# Design review: an antibody Fv against a DUF5678 domain

The starting design is an antibody Fv directed at a bacterial DUF5678 domain-containing protein. Every binding verdict here rests on a prediction, and the structures too are computed rather than measured.

Target sequence: MKLPTTNEEMEAIYNRYVKPLEGQYWGKFVAVCLDGRVLLGDDELQLFQEALHQFGSGNFVMMRVGLKAVGKIR

Starting design: VH: QVQLVQSGAEVKKPGSSVKVSCKASGGSFSDYAISWVRQAPGQGLEWMGRIIPILGNTNYAQKFQGRVTITADKSTSTAYMELSSLRSEDTAVYYCARSLGSDKFILLDLAMGVWGQGTAVTVSS VL: DIQMTQSPSSLSASVGDRVTITCRASQSIGSSLSWYQQKPGKAPKLLIYAASSLQSGVPSRFSGSGSGTDFTLTITSLQPEDFATYYCQQYLGFPWTFGQGTKVEIK

Predicted complex (target, then binder):
Amino acid sequence: MKLPTTNEEMEAIYNRYVKPLEGQYWGKFVAVCLDGRVLLGDDELQLFQEALHQFGSGNFVMMRVGLKAVGKIR
Amino acid sequence: QVQLVQSGAEVKKPGSSVKVSCKASGGSFSDYAISWVRQAPGQGLEWMGRIIPILGNTNYAQKFQGRVTITADKSTSTAYMELSSLRSEDTAVYYCARSLGSDKFILLDLAMGVWGQGTAVTVSS
Amino acid sequence: DIQMTQSPSSLSASVGDRVTITCRASQSIGSSLSWYQQKPGKAPKLLIYAASSLQSGVPSRFSGSGSGTDFTLTITSLQPEDFATYYCQQYLGFPWTFGQGTKVEIK
Repeated sequence: MKLPTTNEEMEAIYNRYVKPLEGQYWGKFVAVCLDGRVLLGDDELQLFQEALHQFGSGNFVMMRVGLKAVGKIR
Repeated sequence: QVQLVQSGAEVKKPGSSVKVSCKASGGSFSDYAISWVRQAPGQGLEWMGRIIPILGNTNYAQKFQGRVTITADKSTSTAYMELSSLRSEDTAVYYCARSLGSDKFILLDLAMGVWGQGTAVTVSS
Repeated sequence: DIQMTQSPSSLSASVGDRVTITCRASQSIGSSLSWYQQKPGKAPKLLIYAASSLQSGVPSRFSGSGSGTDFTLTITSLQPEDFATYYCQQYLGFPWTFGQGTKVEIK
């Protein structure tokens, strides 16, 4: 998968990787790597730091479970 | 604690397919990565790929891309690995393994903390 | 792919010895490294994760150290049950890869 450049591409990432988590993990912060790995956490800063470590800069988007199509490329 | 129980040994002919099952009991399944790792006789460990059952997403090692299919059935807490177009060099013990969890993160792709007992697959004419 | 190189490939040691096994990654993996023990006919068993974190139930004579590219597994007083093959494994990037293994044998 490649970095999203449109709202439609961001929404597709949410529906594919985040929406299945809504029933169990509503409100968690989530990092979605371009290679399909996913991390969740309660603390946005700690999650961002771990995602930088595991995924590398420029290789993931940050989202929140339940906040569709609001993500940040990191 | 979680245990992974695999299906029994298989003897296969070249060109056929094998499907190995991995059933989880006594613990969580759907939100942990399930990896498949094989070991040829006298050789080291080789990661083949993994699935995260709640997401249905997979990643495969390039060597197996096109021949391996990893699936999961959340209702039975069972993962499957199917390897097609079998060759003699596919003779190995095939393991499934579940990732660790974490106190801080729900970590879907961590070190493999729990392993199945292995399934011997022999490919011979 | 990230290649993992273990050293030595085998060693002989006596009960009570201090044993050191090294693992080198072809590129930095931070601390995303695990160590496994495997006995003949058995599945691997996780010993160390995150380079230095001891898995629950693993004796304290096992320790891991290192970060980046160079990592070490140490057994401070070898016991009879520690004769096995040891593997390092990186989990930073796909495909996940193992070292070739280090066989620890009775001297």

Numbering is sequential along each chain, with no antibody scheme applied. Binder residues are marked VH or VL, and all others belong to the target.

In CDR-H2, VH Ile54 and VH Leu55 lie against target Leu21, while VH Asn57 and VH Asn59 hydrogen-bond to the backbone of Gly36 and Asp35, respectively. In CDR-H3, VH Phe105 rests on a target helix and VH Ile106 pairs its backbone with that of strand residue Leu40. VH Asp31 hydrogen-bonds to Tyr25, and CDR-L3 meets Arg37.

## 1. VL Tyr91Phe

VL Tyr91Phe strengthens predicted binding and becomes the current lead. The CDR-L3 tyrosine has no lasting target contact, whereas phenylalanine grazes target Arg37 and Gln54. Dropping the hydroxyl may let the ring settle closer, though such light contacts explain little.

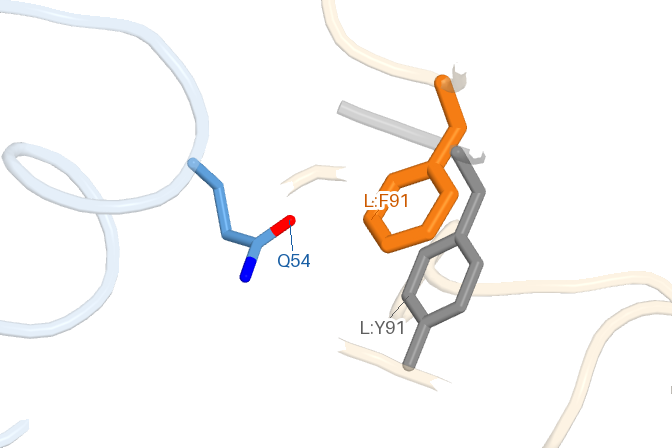
VL Tyr91Phe near target Gln54, with the old side chain gray, the new one orange and target residues blue. These views use one predicted model apiece and draw its polar contacts as dashes; the text follows the consensus of the predictions, so the two can differ.

## 2. VH Ile106Pro

For VH Ile106Pro, the computed verdict is roughly neutral, so the lead stands. Proline keeps the Tyr25 contact and the backbone bond to Leu40, and trades packing on Lys28 for Leu40. Elsewhere, gains at Gln24, Gln46 and Leu21 accompany the loss of VH Phe105's contact with Leu39.

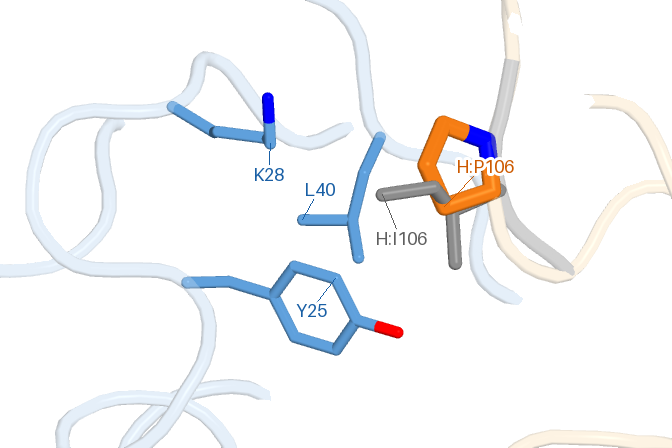
VH Ile106Pro with target Tyr25, Lys28 and Leu40.

## 3. VH Leu55Phe

Swapping in VH Leu55Phe leaves a much weaker predicted binder. Leucine nestles among target Tyr17, Pro20, Leu21 and Val38, but the mutant has no reliable pose. A rigid aromatic ring is probably too large for this hydrophobic hollow.

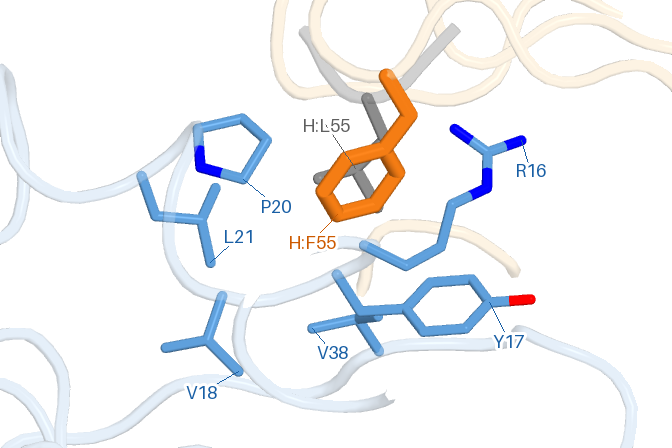
VH Leu55Phe among target Arg16, Tyr17, Pro20, Leu21 and Val38.

## 4. VH Phe105Leu, Ile106Leu and Leu107Arg

Once VH Phe105Leu, Ile106Leu and Leu107Arg are in place, predicted affinity is far lower. The original CDR-H3 trio covers Tyr25, the Val38–Leu40 strand and the helix around Leu47. The mutant cannot be placed with confidence. Putting a charge against Val38 and Leu40 could be costly, but no mutation is isolated.

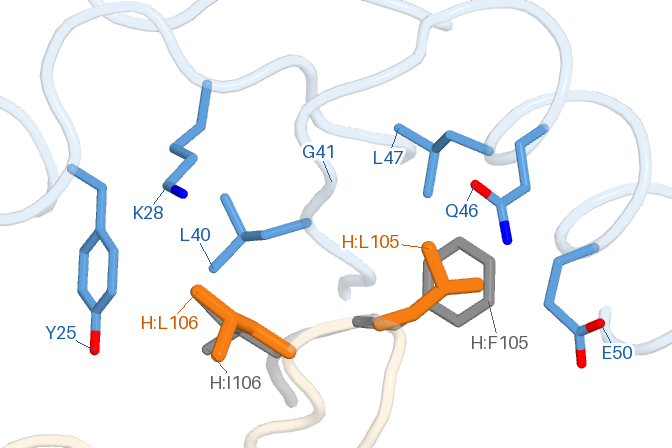
VH Phe105Leu and Ile106Leu with target Tyr25, Leu40, Gln46, Leu47 and Glu50.

## 5. VH Asn59Gln

VH Asn59Gln greatly weakens the modelled interaction. Both amides hydrogen-bond to the backbone of target Asp35, so the contacts do not explain the drop. Glutamine's extra methylene may make that bond harder to accommodate.

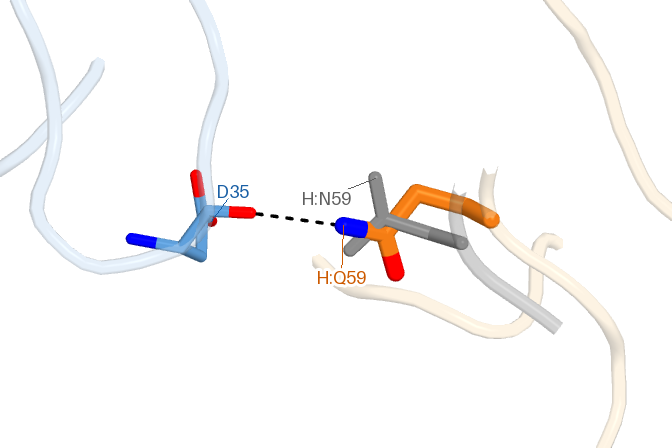
VH Asn59Gln beside target Asp35.

## 6. VH Asp31Asn and Phe105Tyr

For the mutant with VH Asp31Asn and Phe105Tyr, predicted binding deteriorates sharply. In the lead, the aspartate bonds to Tyr25 and the phenylalanine sits against Leu39, Gln46, Leu47 and Glu50. No dependable pose remains. The lost charge, the added hydroxyl or both could be responsible.

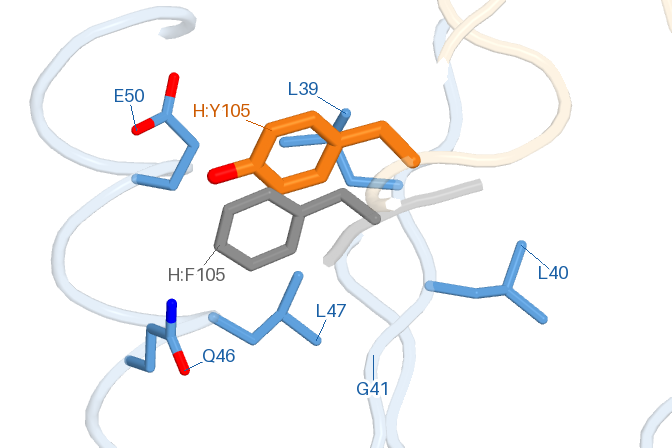
VH Phe105Tyr with target Leu39, Gln46, Leu47 and Glu50.

## 7. VH Asn57Val

VH Asn57Val strengthens predicted binding and is carried forward. Asparagine's hydrogen bond to the Gly36 backbone gives way to valine packing on Tyr17 and Gly36. VH Gly56 also gains a backbone bond to Arg16, and VH Ile106 now presses on Leu40. A small nonpolar group seems to suit the spot beside Tyr17 better than an amide.

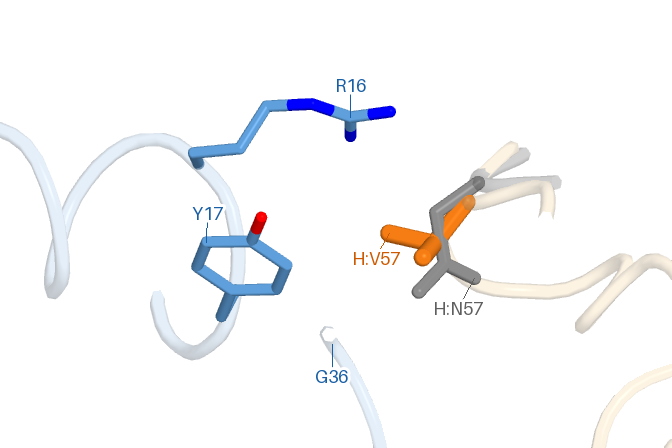
VH Asn57Val with target Arg16, Tyr17 and Gly36.

## 8. VH Ile54Ala, Val57Leu and Ile106Phe

Together, VH Ile54Ala, Val57Leu and Ile106Phe are computed to be strongly destabilizing for binding. The mutant has no trustworthy pose. Alanine likely covers less of Leu21 and Tyr25, while the two larger side chains may crowd the sites at Tyr17 and Leu40. These effects cannot be separated.

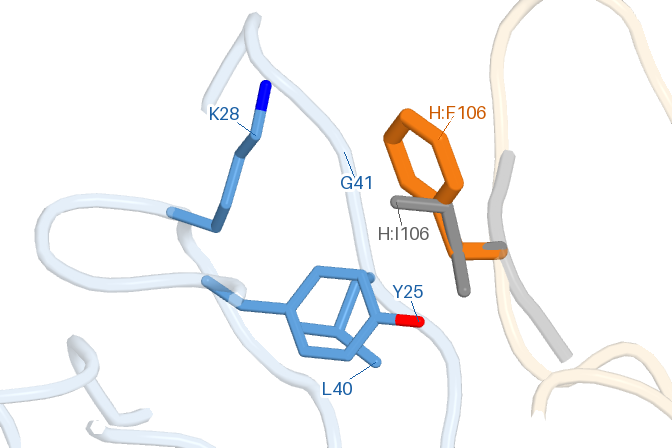
VH Ile106Phe with target Tyr25, Lys28 and Leu40.

## 9. VH Phe105Thr and VL Trp96Phe

Introducing VH Phe105Thr and VL Trp96Phe gives a far weaker predicted binder. Threonine only brushes Leu39 and loses the ring's contacts with Gln46, Leu47 and Glu50. The smaller VL residue no longer holds its contact with Arg37, and VH Leu107 comes off Leu40. Lost packing on both chains plausibly explains the drop.

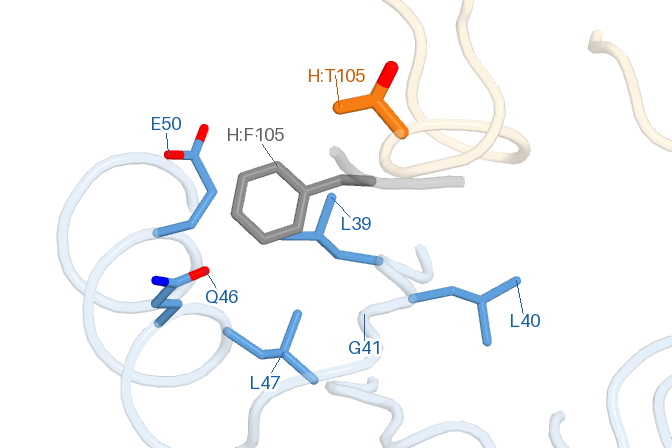
VH Phe105Thr with target Leu39, Gln46, Leu47 and Glu50.

## 10. VH Gly56Tyr

With VH Gly56Tyr, expected affinity is about unchanged, and the mutation is not kept. Both residues bond to target Arg16 through the backbone. The ring adds no contact, which suggests there is room here but little for it to grip.

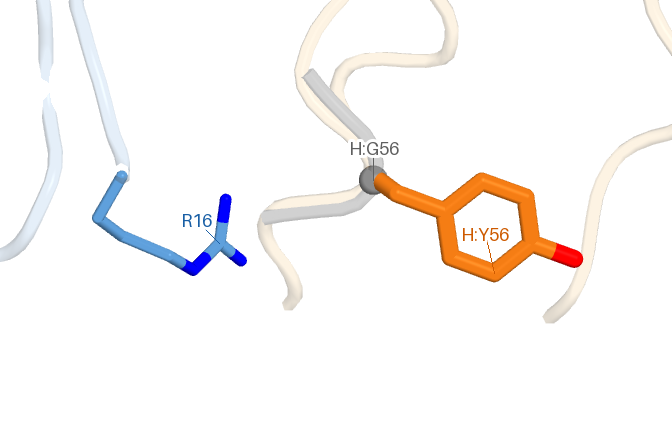
VH Gly56Tyr beside target Arg16.

## 11. VH Phe105Ile and VL Gly93Ala

Pairing VH Phe105Ile with VL Gly93Ala greatly weakens the predicted interaction, and the pose becomes uncertain. Isoleucine may not span Leu39 and the neighbouring helix as the flat ring does. The glycine only skims Arg37, but an added methyl could also disturb CDR-L3.

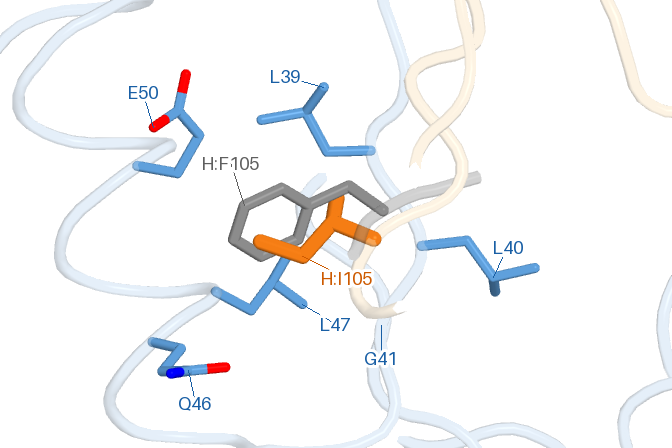
VH Phe105Ile with target Leu39, Gln46, Leu47 and Glu50.

## 12. VH Leu55Phe

For VH Leu55Phe, now on the lead containing VH Val57, predicted binding again falls steeply. Leucine fills the same hollow and bonds through its backbone to Arg16, while phenylalanine yields no credible pose. The repeat supports a size or shape limit here.

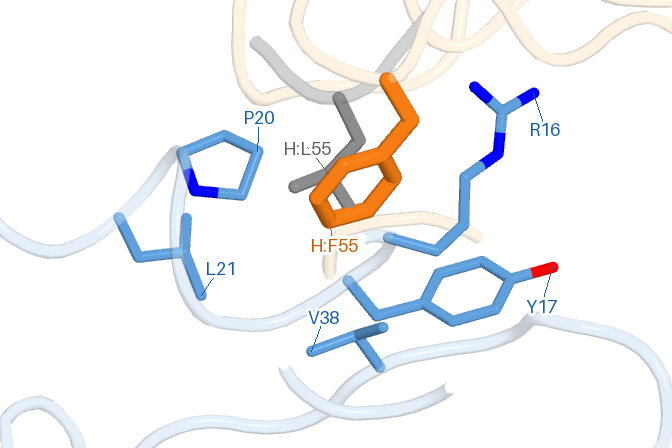
VH Leu55Phe with target Arg16, Tyr17, Pro20, Leu21 and Val38.

## 13. VH Leu107Met, VL Leu92Ile and VL Phe94Gly

The combination of VH Leu107Met, VL Leu92Ile and VL Phe94Gly severely weakens modelled binding, leaving no firm pose. The original residues respectively cover Val38 and Leu40, make a backbone bond to Arg37, and lie against Asp35 and Arg37. Removing the VL ring is the most drastic change chemically, though its share is unknown.

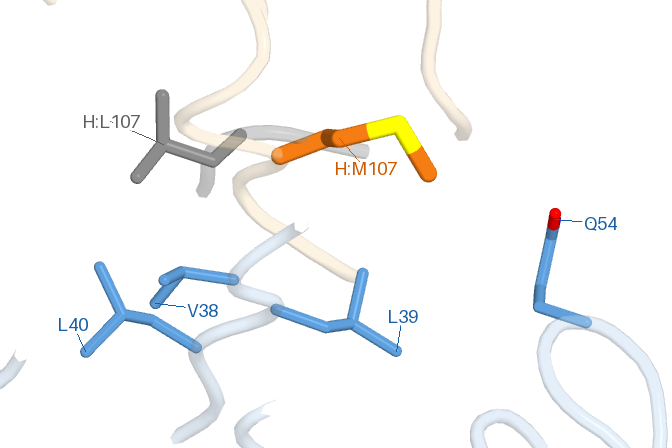
VH Leu107Met with target Val38, Leu39, Leu40 and Gln54.

## 14. VH Phe105Leu and Ile106Gly

VH Phe105Leu with Ile106Gly is predicted to be heavily destabilizing for binding. The mutant's placement is unreliable. Leucine offers Leu47 less surface than the ring, and glycine has no side chain for Tyr25, Lys28 or Leu40. Glycine may also loosen the backbone that pairs with Leu40.

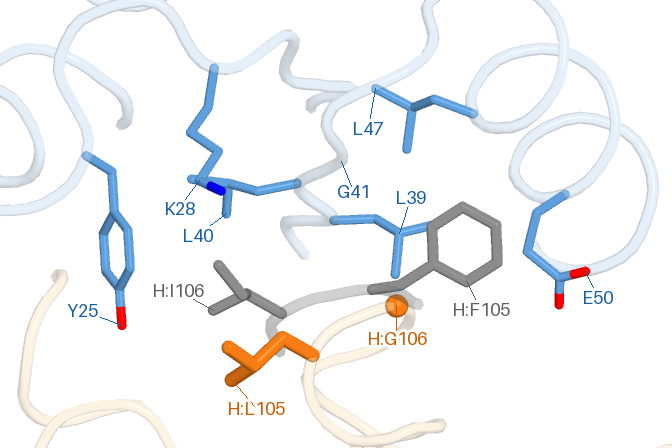
VH Phe105Leu and Ile106Gly, laid onto the lead's pose, with target Tyr25, Leu40 and Leu47.

## 15. VH Arg50Met, VL Ser31Ala and VL Leu92Phe

Swapping in VH Arg50Met, VL Ser31Ala and VL Leu92Phe leaves a much poorer predicted binder, without a settled pose. In the lead, the arginine lightly touches Gly36 and Arg37, the serine has no regular contact, and the leucine bonds to Arg37 through its backbone. These contacts do not account for so large a loss.

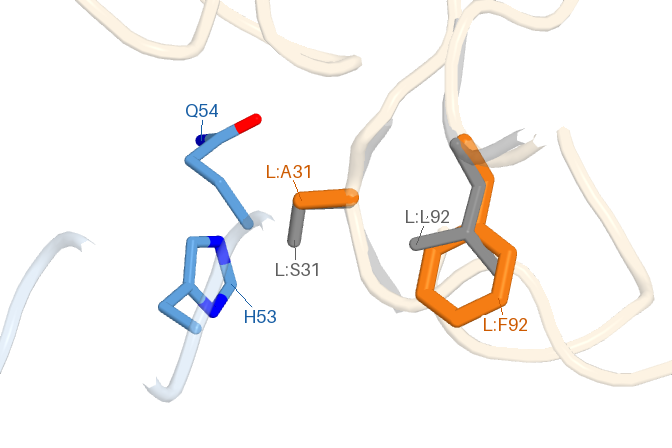
VL Leu92Phe and Ser31Ala, laid onto the lead's pose, with target His53 and Gln54.

## 16. VH Asp31Asn and Leu107Asn

Once VH Asp31Asn and Leu107Asn are present, computed affinity is much lower. No convincing pose emerges. A polar amide is probably a poor replacement for leucine against Val38 and Leu40, and neutralizing the aspartate may also weaken its bond to Tyr25.

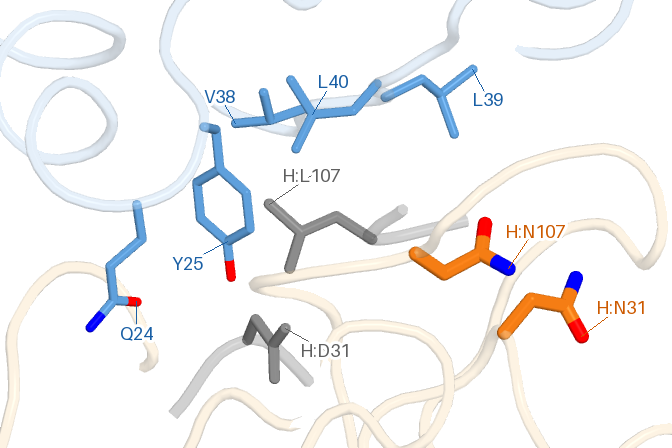
VH Leu107Asn and Asp31Asn with target Tyr25, Val38 and Leu40.

## 17. VH Gly56Asp and VL Leu92Arg

VH Gly56Asp with VL Leu92Arg strengthens the predicted interaction, making this mutant the current lead. Both positions keep their backbone bonds, to Arg16 and Arg37 respectively, and the long arginine adds a hydrogen bond to the backbone of target His53. The aspartate may complement Arg16's charge, though no salt bridge appears. Neither mutation is tested alone.

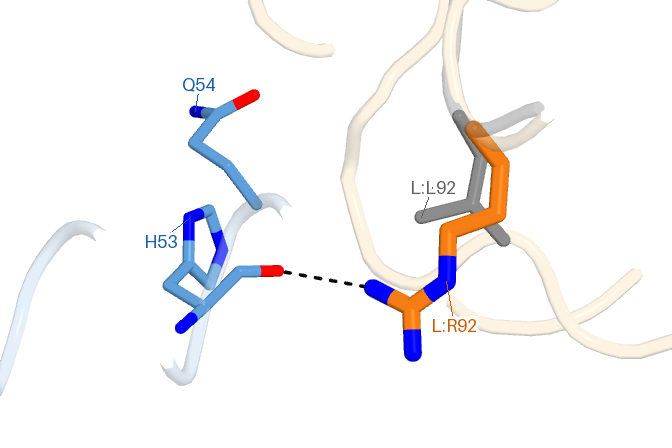
VL Leu92Arg with target His53 and Gln54.

## 18. VH Ala33Ser, Ile106Pro and Leu108Val

For the mutant with VH Ala33Ser, Ile106Pro and Leu108Val, predicted binding improves, and all three are kept. Serine, like alanine, has no persistent target contact. Proline preserves the contacts with Tyr25 and Leu40, while valine retains Leu39 and Gln54 but gives up Glu50.

Elsewhere, VH Leu55, VH Val57 and VH Leu107 pick up Tyr17, Gly36 and Leu21, respectively, and VL Trp96 leaves Arg37. The loops may seat better overall, but proline alone is neutral on an earlier lead, and no single mutation can take the credit.

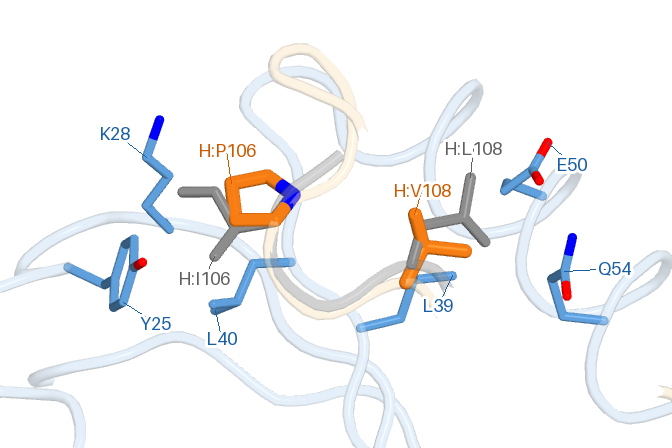
VH Ile106Pro and Leu108Val with target Tyr25, Leu39, Leu40, Glu50 and Gln54.

## The best design and what the target wants

Mutant 18 is the best design, with a confidently modelled interface and far better predicted binding than the start. It carries VH Ala33Ser, Gly56Asp, Asn57Val, Ile106Pro and Leu108Val, plus VL Tyr91Phe and Leu92Arg.

Final design: VH: QVQLVQSGAEVKKPGSSVKVSCKASGGSFSDYSISWVRQAPGQGLEWMGRIIPILDVTNYAQKFQGRVTITADKSTSTAYMELSSLRSEDTAVYYCARSLGSDKFPLVDLAMGVWGQGTAVTVSS VL: DIQMTQSPSSLSASVGDRVTITCRASQSIGSSLSWYQQKPGKAPKLLIYAASSLQSGVPSRFSGSGSGTDFTLTITSLQPEDFATYYCQQFRGFPWTFGQGTKVEIK

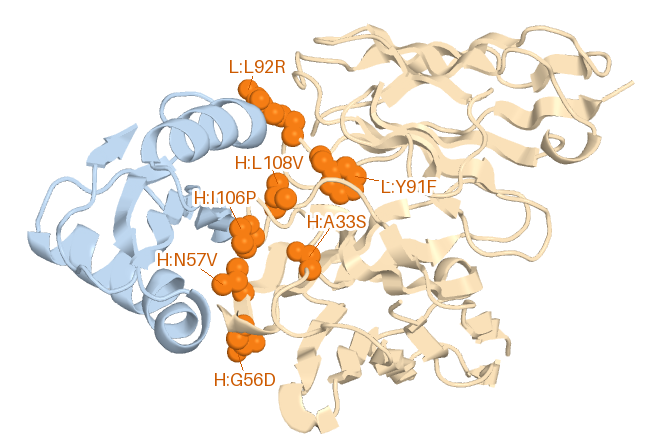
The final complex, with the target pale blue, the binder pale orange and side chains that differ from the start as orange spheres.

The predictions favor compact nonpolar side chains around target Tyr17 and Leu21: leucine at VH 55 and valine at VH 57. Along the Val38–Leu40 strand, they favor VH Phe105 and VH Leu107, with isoleucine or proline at VH 106 keeping the backbone pairing. Every replacement at VH 105 or VH 107 scores poorly in prediction, though always alongside other mutations.

At the polar edges, they favor keeping VH Asp31 for Tyr25 and VH Asn59 for Asp35, along with backbone bonds to Arg16 and Arg37. VH 56 tolerates varied side chains. In CDR-L3, the preferred set is VL Phe91, VL Arg92 reaching His53, and VL Phe94 against Arg37.

The clearest mutations to avoid are phenylalanine at VH 55 and glutamine at VH 59. With less certainty, the predictions also argue against shrinking the VH 105 ring or placing a polar side chain at VH 107.